Substitutions in a minibinder against a YdhG-like protein

The target was a YdhG-like domain-containing protein from Microbacterium.

Target sequence: MGTIDDYLTDLDAADRAVIDRVYAIATEEVPDAEQGKGYGMPALVLAGKPLLSVMRAKKHIGVYPFSPEAVAAVAGLLDGHPDISVDKGTIRFQPEHPLPEDAVRALVRARVAQIDAA

The starting design was a helical minibinder of 91 residues.

Starting sequence: GLDLEEIAEEMLAVSFELASYAPGLTPYFEYFMEVALEAIEMGVSTSFLQKILSEMEELRKEVKRRGKADEKEVRRRVLYLVSLLKKAIRQ

Structure prediction before any mutation:
Amino acid sequence: MGTIDDYLTDLDAADRAVIDRVYAIATEEVPDAEQGKGYGMPALVLAGKPLLSVMRAKKHIGVYPFSPEAVAAVAGLLDGHPDISVDKGTIRFQPEHPLPEDAVRALVRARVAQIDAA
Amino acid sequence: GLDLEEIAEEMLAVSFELASYAPGLTPYFEYFMEVALEAIEMGVSTSFLQKILSEMEELRKEVKRRGKADEKEVRRRVLYLVSLLKKAIRQ
Repeated sequence: MGTIDDYLTDLDAADRAVIDRVYAIATEEVPDAEQGKGYGMPALVLAGKPLLSVMRAKKHIGVYPFSPEAVAAVAGLLDGHPDISVDKGTIRFQPEHPLPEDAVRALVRARVAQIDAA
Repeated sequence: GLDLEEIAEEMLAVSFELASYAPGLTPYFEYFMEVALEAIEMGVSTSFLQKILSEMEELRKEVKRRGKADEKEVRRRVLYLVSLLKKAIRQ
């Protein structure tokens, strides 16, 4: 059982569903990504590098593409969405207002491009 | 003040930003976070973790002000903070 699968097992159903959706979209974009760890967190890993971690915090769900540049690249797609905040390297959202699917895909694509160029 | 989760998120944000200025030091920021998360799991005090975060914030401020990282200095300071975290875990 993978690191993300173990993490999801411990979440309540509402948080699990929201976070599983983000990982499902990411896996569609990057079928070769595997479960592992990045910066000590459960994460999708591609070519030995962390691709994406999504975790429930006390006040929000945090999205960590391990790249401030990838977050910056998609910030415009998040304009006007309620309860989304963007910080360097982190996107925060509420389960009631999940990330748009196109923003998730763009985020993952930006991080993949960074991983491929290394 | 910040709770443990907020401290961890701020440490991540600082680490990501520092790694962007010094990509070759990424393994040290990864190691810092691994040890910091272990310290949280082992019950190291919030006040101590906040001090560690403050040191990382000062490092970020210095790097951002200069527009680049002095990699030898940054590595030394990060590894020093790791050593403090490890000491706290052992207590």

The target's site combined a strand surface bearing H60, Y64, T90 and R92 with loops carrying Y39 to M41, K58, K59 and K88. The binder's first helix lay across the strands, and its second passed the Y39 loop. All structures and outcomes here come from computation, with no affinity measured. Each step altered the best design so far, called the incumbent, and was compared with it.

Step 1. M33D+E34L was predicted to compromise binding severely. In the second helix, M33 had packed on target Y39, while E34 only grazed Y39 and G40. The variant had no reliable pose. Putting a charge against the aromatic ring may have been costly, but the two substitutions could not be separated.

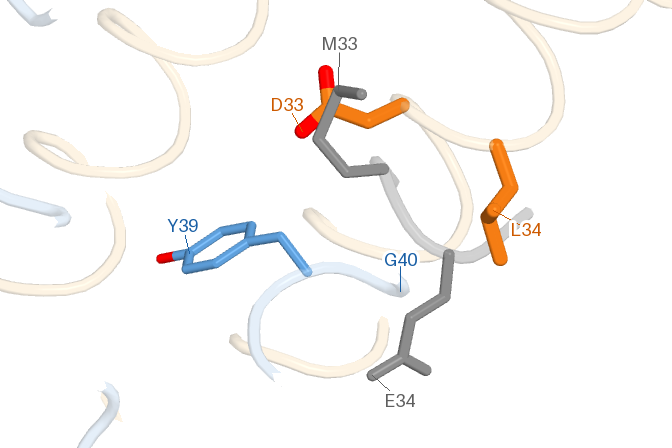
M33D+E34L near target Y39 and G40, with old side chains gray, new ones orange and target residues blue. Dashes in these pictures mark polar contacts in a single prediction; the discussion ignores those that don't recur across predictions.

Step 2. The binder with E9W+T26Y was expected to bind far less avidly than the incumbent. E9, in the first helix, had hydrogen-bonded to target H60 and Y64 and formed a salt bridge with R92; T26, in the second, only brushed Y39. No dependable pose emerged. Bulky, uncharged tryptophan could hardly reproduce that polar network, although T26Y may also have contributed.

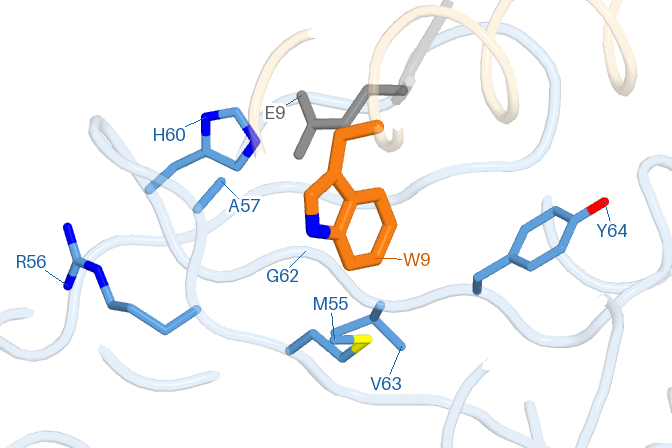
E9W among target residues including H60, G62 and Y64.

Step 3. The computed call for E17Y+E34K was a large loss. The pair removed a salt bridge between first-helix E17 and target K88 and reversed a charge beside target Y39 and G40. The variant could not be placed with confidence, leaving the cause unresolved.

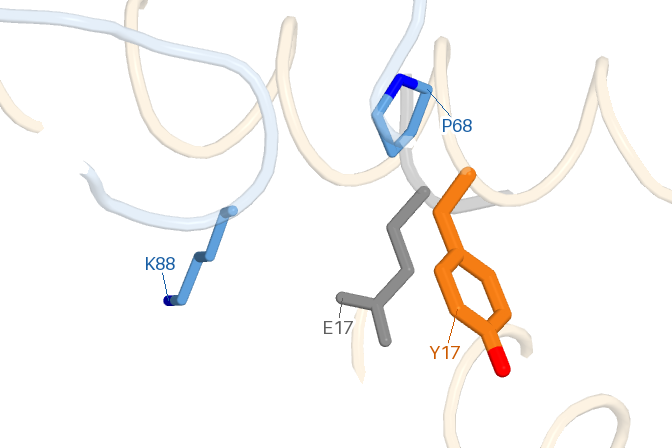
E17Y beside target P68 and K88.

Step 4. With E30N swapped in, the design was modelled as a stronger binder. Glutamate at this second-helix position had packed on target Y39, whereas asparagine hydrogen-bonded to that residue's backbone. A short, neutral amide can donate as well as accept hydrogen bonds, which probably suited the loop's exposed main chain. This variant became the incumbent.

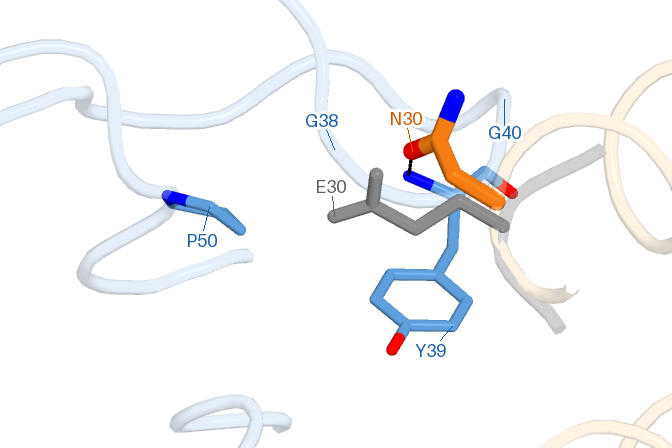
E30N beside target G38, Y39, G40 and P50.

Step 5. After E17Q+T26E, the binder was predicted to hold the target more tightly. Residue 17 was by now marginal, and glutamine merely brushed target P68. Where T26 had grazed target Y39, E26 packed on it, hydrogen-bonded to it and formed a salt bridge with R111. Binder S20 also gained a hydrogen bond to target E69, while L12 lost its packing on Y39. The longer, charged reach of E26 offered a plausible explanation, though it was not isolated here. Both substitutions were carried forward.

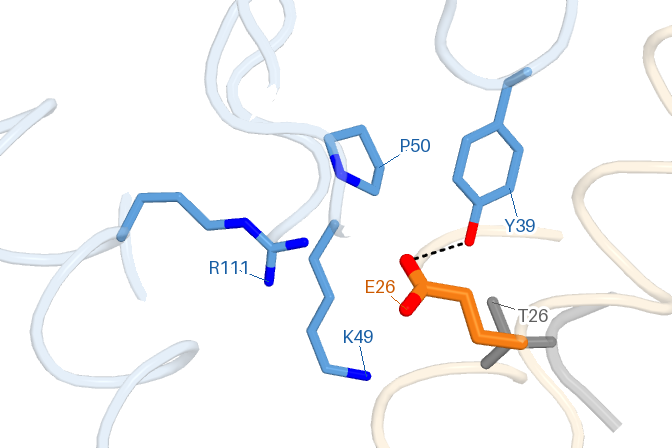
T26E with target Y39, K49, P50 and R111.

Step 6. In the model, E26M appeared to weaken binding greatly. Methionine still packed on target Y39 but lost the hydrogen bond and the salt bridge with R111. A salt bridge gained between binder E6 and target K59 did not compensate. This single substitution suggested that position 26 benefited from a carboxylate beyond mere side-chain length. The incumbent stood.

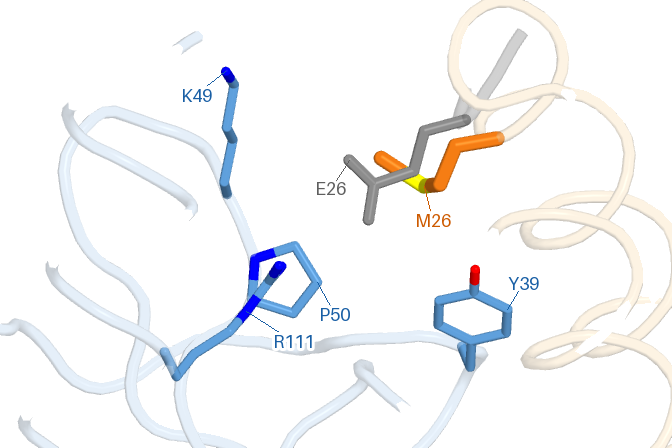
E26M with target Y39, K49, P50 and R111.

Step 7. The binder with E10N+E26Y was expected to bind much less avidly. First-helix E10 had formed a salt bridge with target K88, despite lying near the like-charged D87; asparagine made no lasting contact. Y26 packed on target Y39 and P50 without glutamate's polar bonds, and binder L12 regained Y39. Added packing apparently could not replace the lost acids, whose separate shares were unknown.

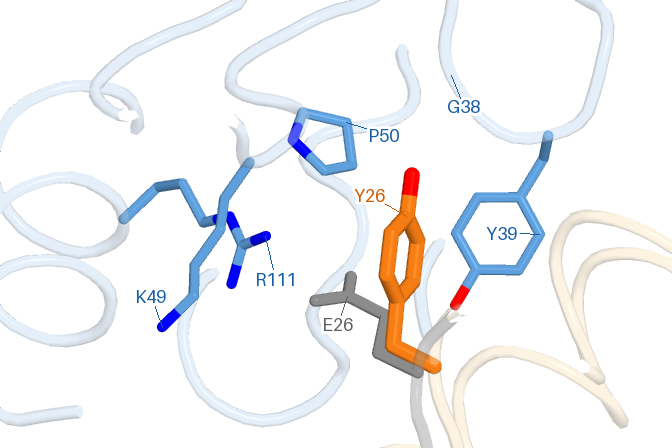
E26Y with target G38, Y39, K49, P50 and R111.

Step 8. The predicted call for M33P was a heavy loss. Methionine had rested on target Y39, and the proline variant had no trustworthy pose. Proline lacks both methionine's reach and the backbone NH that a helix uses, so lost packing, a distorted second helix or both could have been responsible.

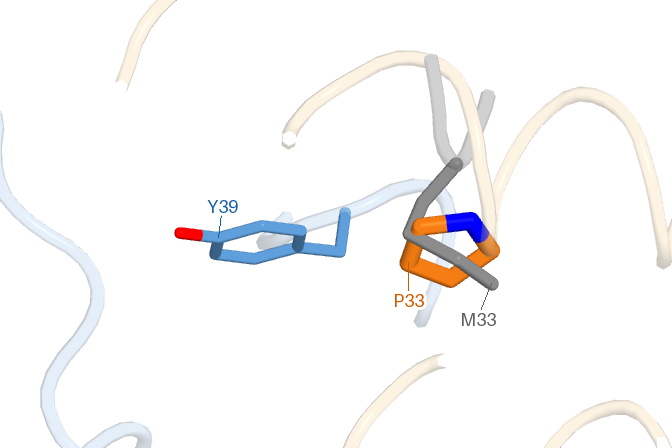
M33P beside target Y39.

Step 9. With F29L swapped in, the design was computed to bind much like the incumbent. Both side chains made only glancing contact with target Y39 from the second helix, suggesting that the ring added little. Hydrogen bonds from binder S20 to target E69 and from E26 to Y39 disappeared without evident cost, so neither seemed indispensable. F29 was retained.

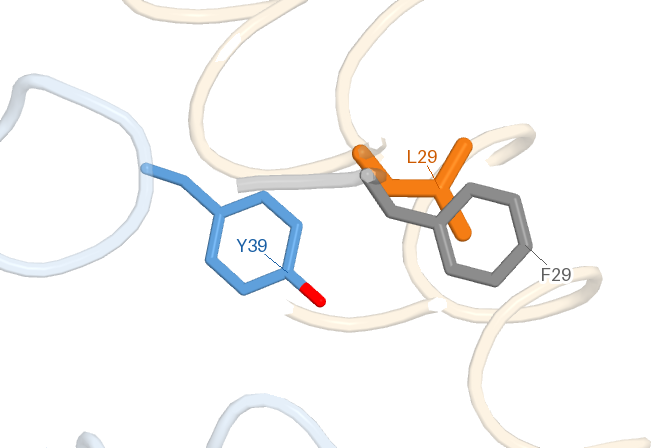
F29L beside target Y39.

Step 10. After E10Q+N30M, the binder was predicted to hold on far more loosely. Q10 lost the salt bridge with target K88, and M30 packed on Y39 without bonding to its backbone. Binder E26 also lost target R111, although D3 gained a salt bridge with K59. The result fitted a preference for an amide at position 30, but did not isolate it.

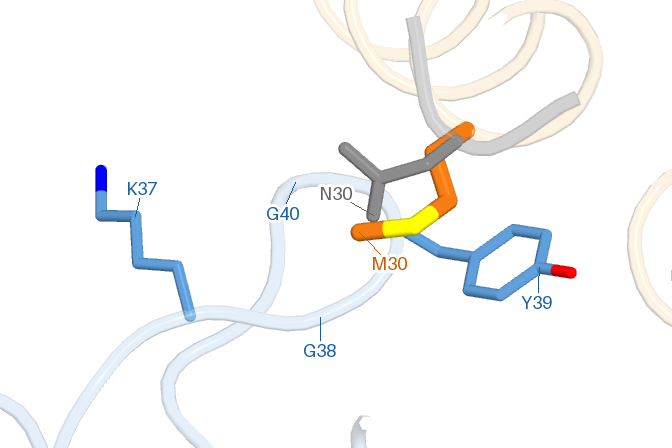
N30M along target K37, G38, Y39 and G40.

Step 11. E26M+F29I appeared to compromise predicted binding severely. Residue 26 gave up its polar bonds with target Y39 and R111 and now scarcely reached Y39, while residue 29 remained peripheral. Since E26M alone had caused a large loss, there was no need to blame isoleucine.

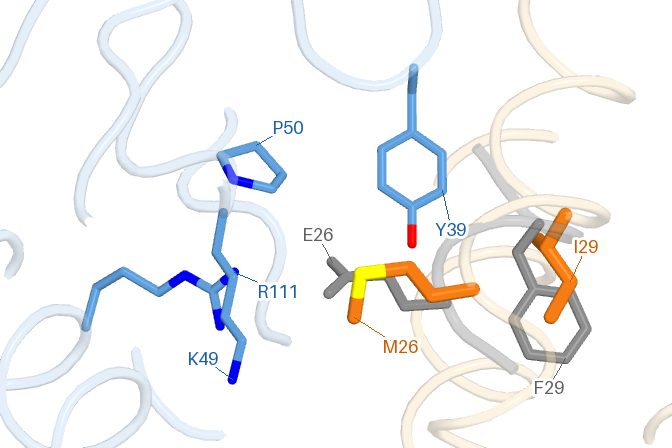
E26M+F29I near target Y39, K49, P50 and R111.

Step 12. The binder with E5D+Y21R was expected to bind more avidly than the incumbent. In the first helix, the shorter D5 kept glutamate's packing on target A57 and hydrogen bond to the K58 backbone, but no longer packed on K58. Neither residue at position 21 touched the target consistently. Elsewhere, binder D3 gained a salt bridge with target K59, and E9 gained packing on Y64 and T90. Three contacts from binder to target lapsed: F16 to Y64, S20 to E69 and E26 to R111. The helix may have settled differently, but neither substitution could be credited alone. Both entered the incumbent.

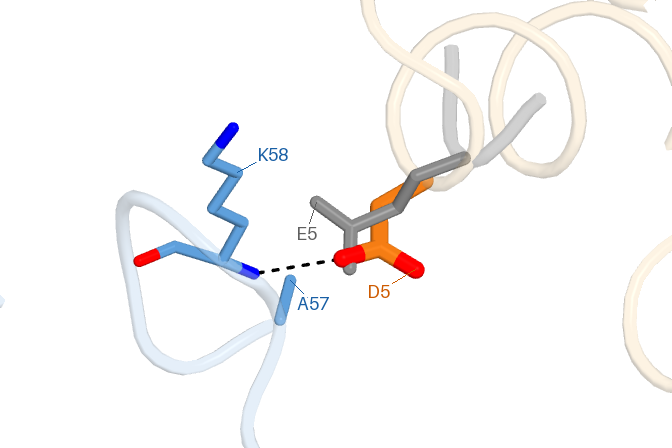
E5D beside target A57 and K58.

Step 13. The computed call for M33K was a large loss. Lysine replaced the methionine lying on target Y39, and no credible pose resulted. Because lysine is long and well tolerated in helices, this result, together with the aspartate and proline variants, pointed to a need for nonpolar packing here.

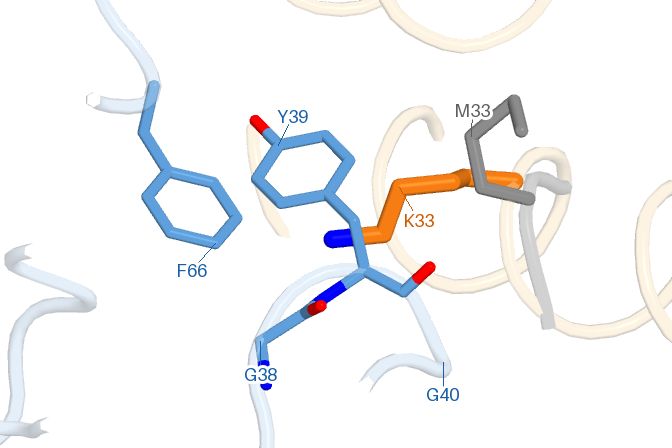
M33K overlaid on the incumbent's pose, with target G38, Y39, G40 and F66.

Step 14. With D3G+E34Y swapped in, the design was modelled as a much weaker binder. D3, in the loop before the first helix, had formed a salt bridge with target K59; glycine only brushed R56. Y34 packed on target G40, which glutamate had merely grazed. The lost charge pair may have mattered, but every variant replacing E34 also fared badly, always with another substitution present.

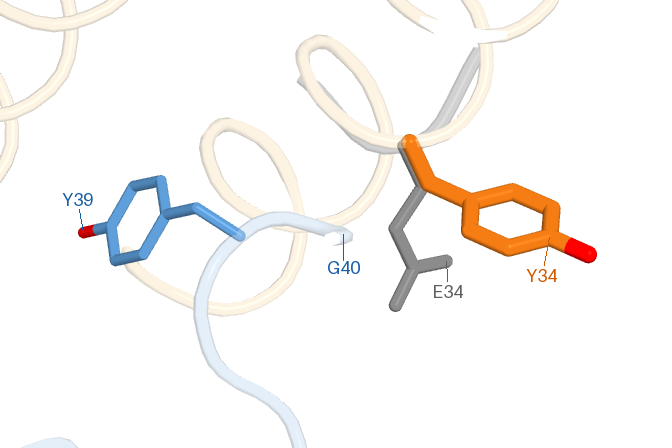
E34Y beside target Y39 and G40.

Step 15. After A13S+L37R, the binder was predicted to hold on about as tightly as the incumbent. A13 had packed on target K88, and serine hydrogen-bonded to its backbone. In the second helix, R37 kept leucine's packing on target G40, added M41 and bonded to the Y39 backbone. Binder D3, F16 and Q17 gained packing too, while E10 lost its salt bridge with K88. The contacts did not explain why so many additions brought no gain, and neither substitution was kept.

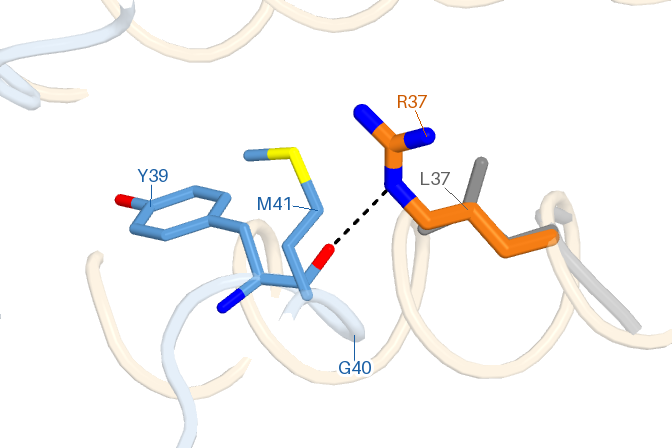
L37R beside target Y39, G40 and M41.

Step 16. In the model, E9D+F16Y appeared to weaken binding sharply. D9 retained its bonds to target Y64 and R92 but lost contact with H60 and T90. Y16, further along the first helix, packed on target Y39, F66 and P68 just as phenylalanine had. Aspartate's shorter reach was the more visible explanation, although a cost from the added hydroxyl could not be excluded.

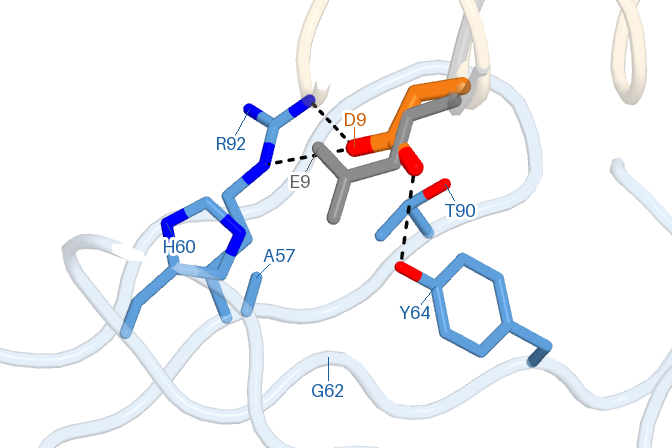
E9D among target A57, H60, G62, Y64, T90 and R92.

The best design overall came from step 12 and carried E5D+E17Q+Y21R+T26E+E30N. It was predicted to bind far better than the starting design, with a confidently modelled interface.

Final sequence: GLDLDEIAEEMLAVSFQLASRAPGLEPYFNYFMEVALEAIEMGVSTSFLQKILSEMEELRKEVKRRGKADEKEVRRRVLYLVSLLKKAIRQ

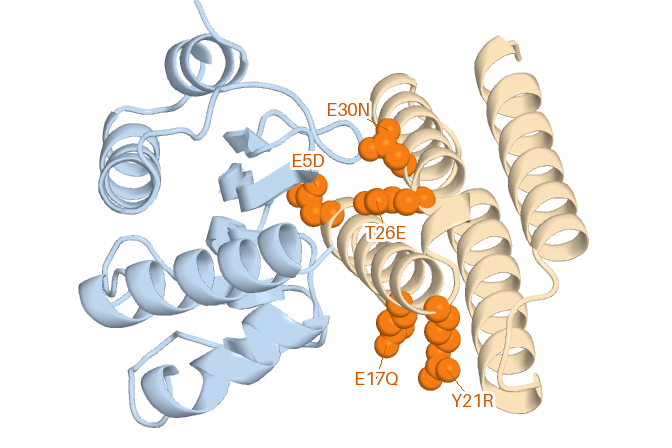
The final complex, with the target pale blue, the binder pale orange and side chains differing from the start as orange spheres.

The predictions favored a binder that surrounded target Y39 with both nonpolar and polar groups. Single substitutions gave the clearest support: methionine at binder position 33 for packing, asparagine at 30 for a backbone hydrogen bond, and glutamate at 26. L12 and F16 completed the hydrophobic face, extending it to target M41, Y64, F66 and P68. On the evidence of paired substitutions, the models also favored a full-length glutamate at 9 to reach target H60, Y64 and R92, and acids at 3 and 10 facing K59 and K88. D5 and E6 supported the same interface at the K58 and K59 loop.

The changes to avoid, by these predictions, were charge or proline at binder position 33, methionine or tyrosine at 26 and, less certainly, a shorter or bulkier residue at 9 or any replacement of E34. Leucine at 29 was tolerated, as were serine at 13 and arginine at 37 together, but extra contacts alone did not ensure better predicted binding.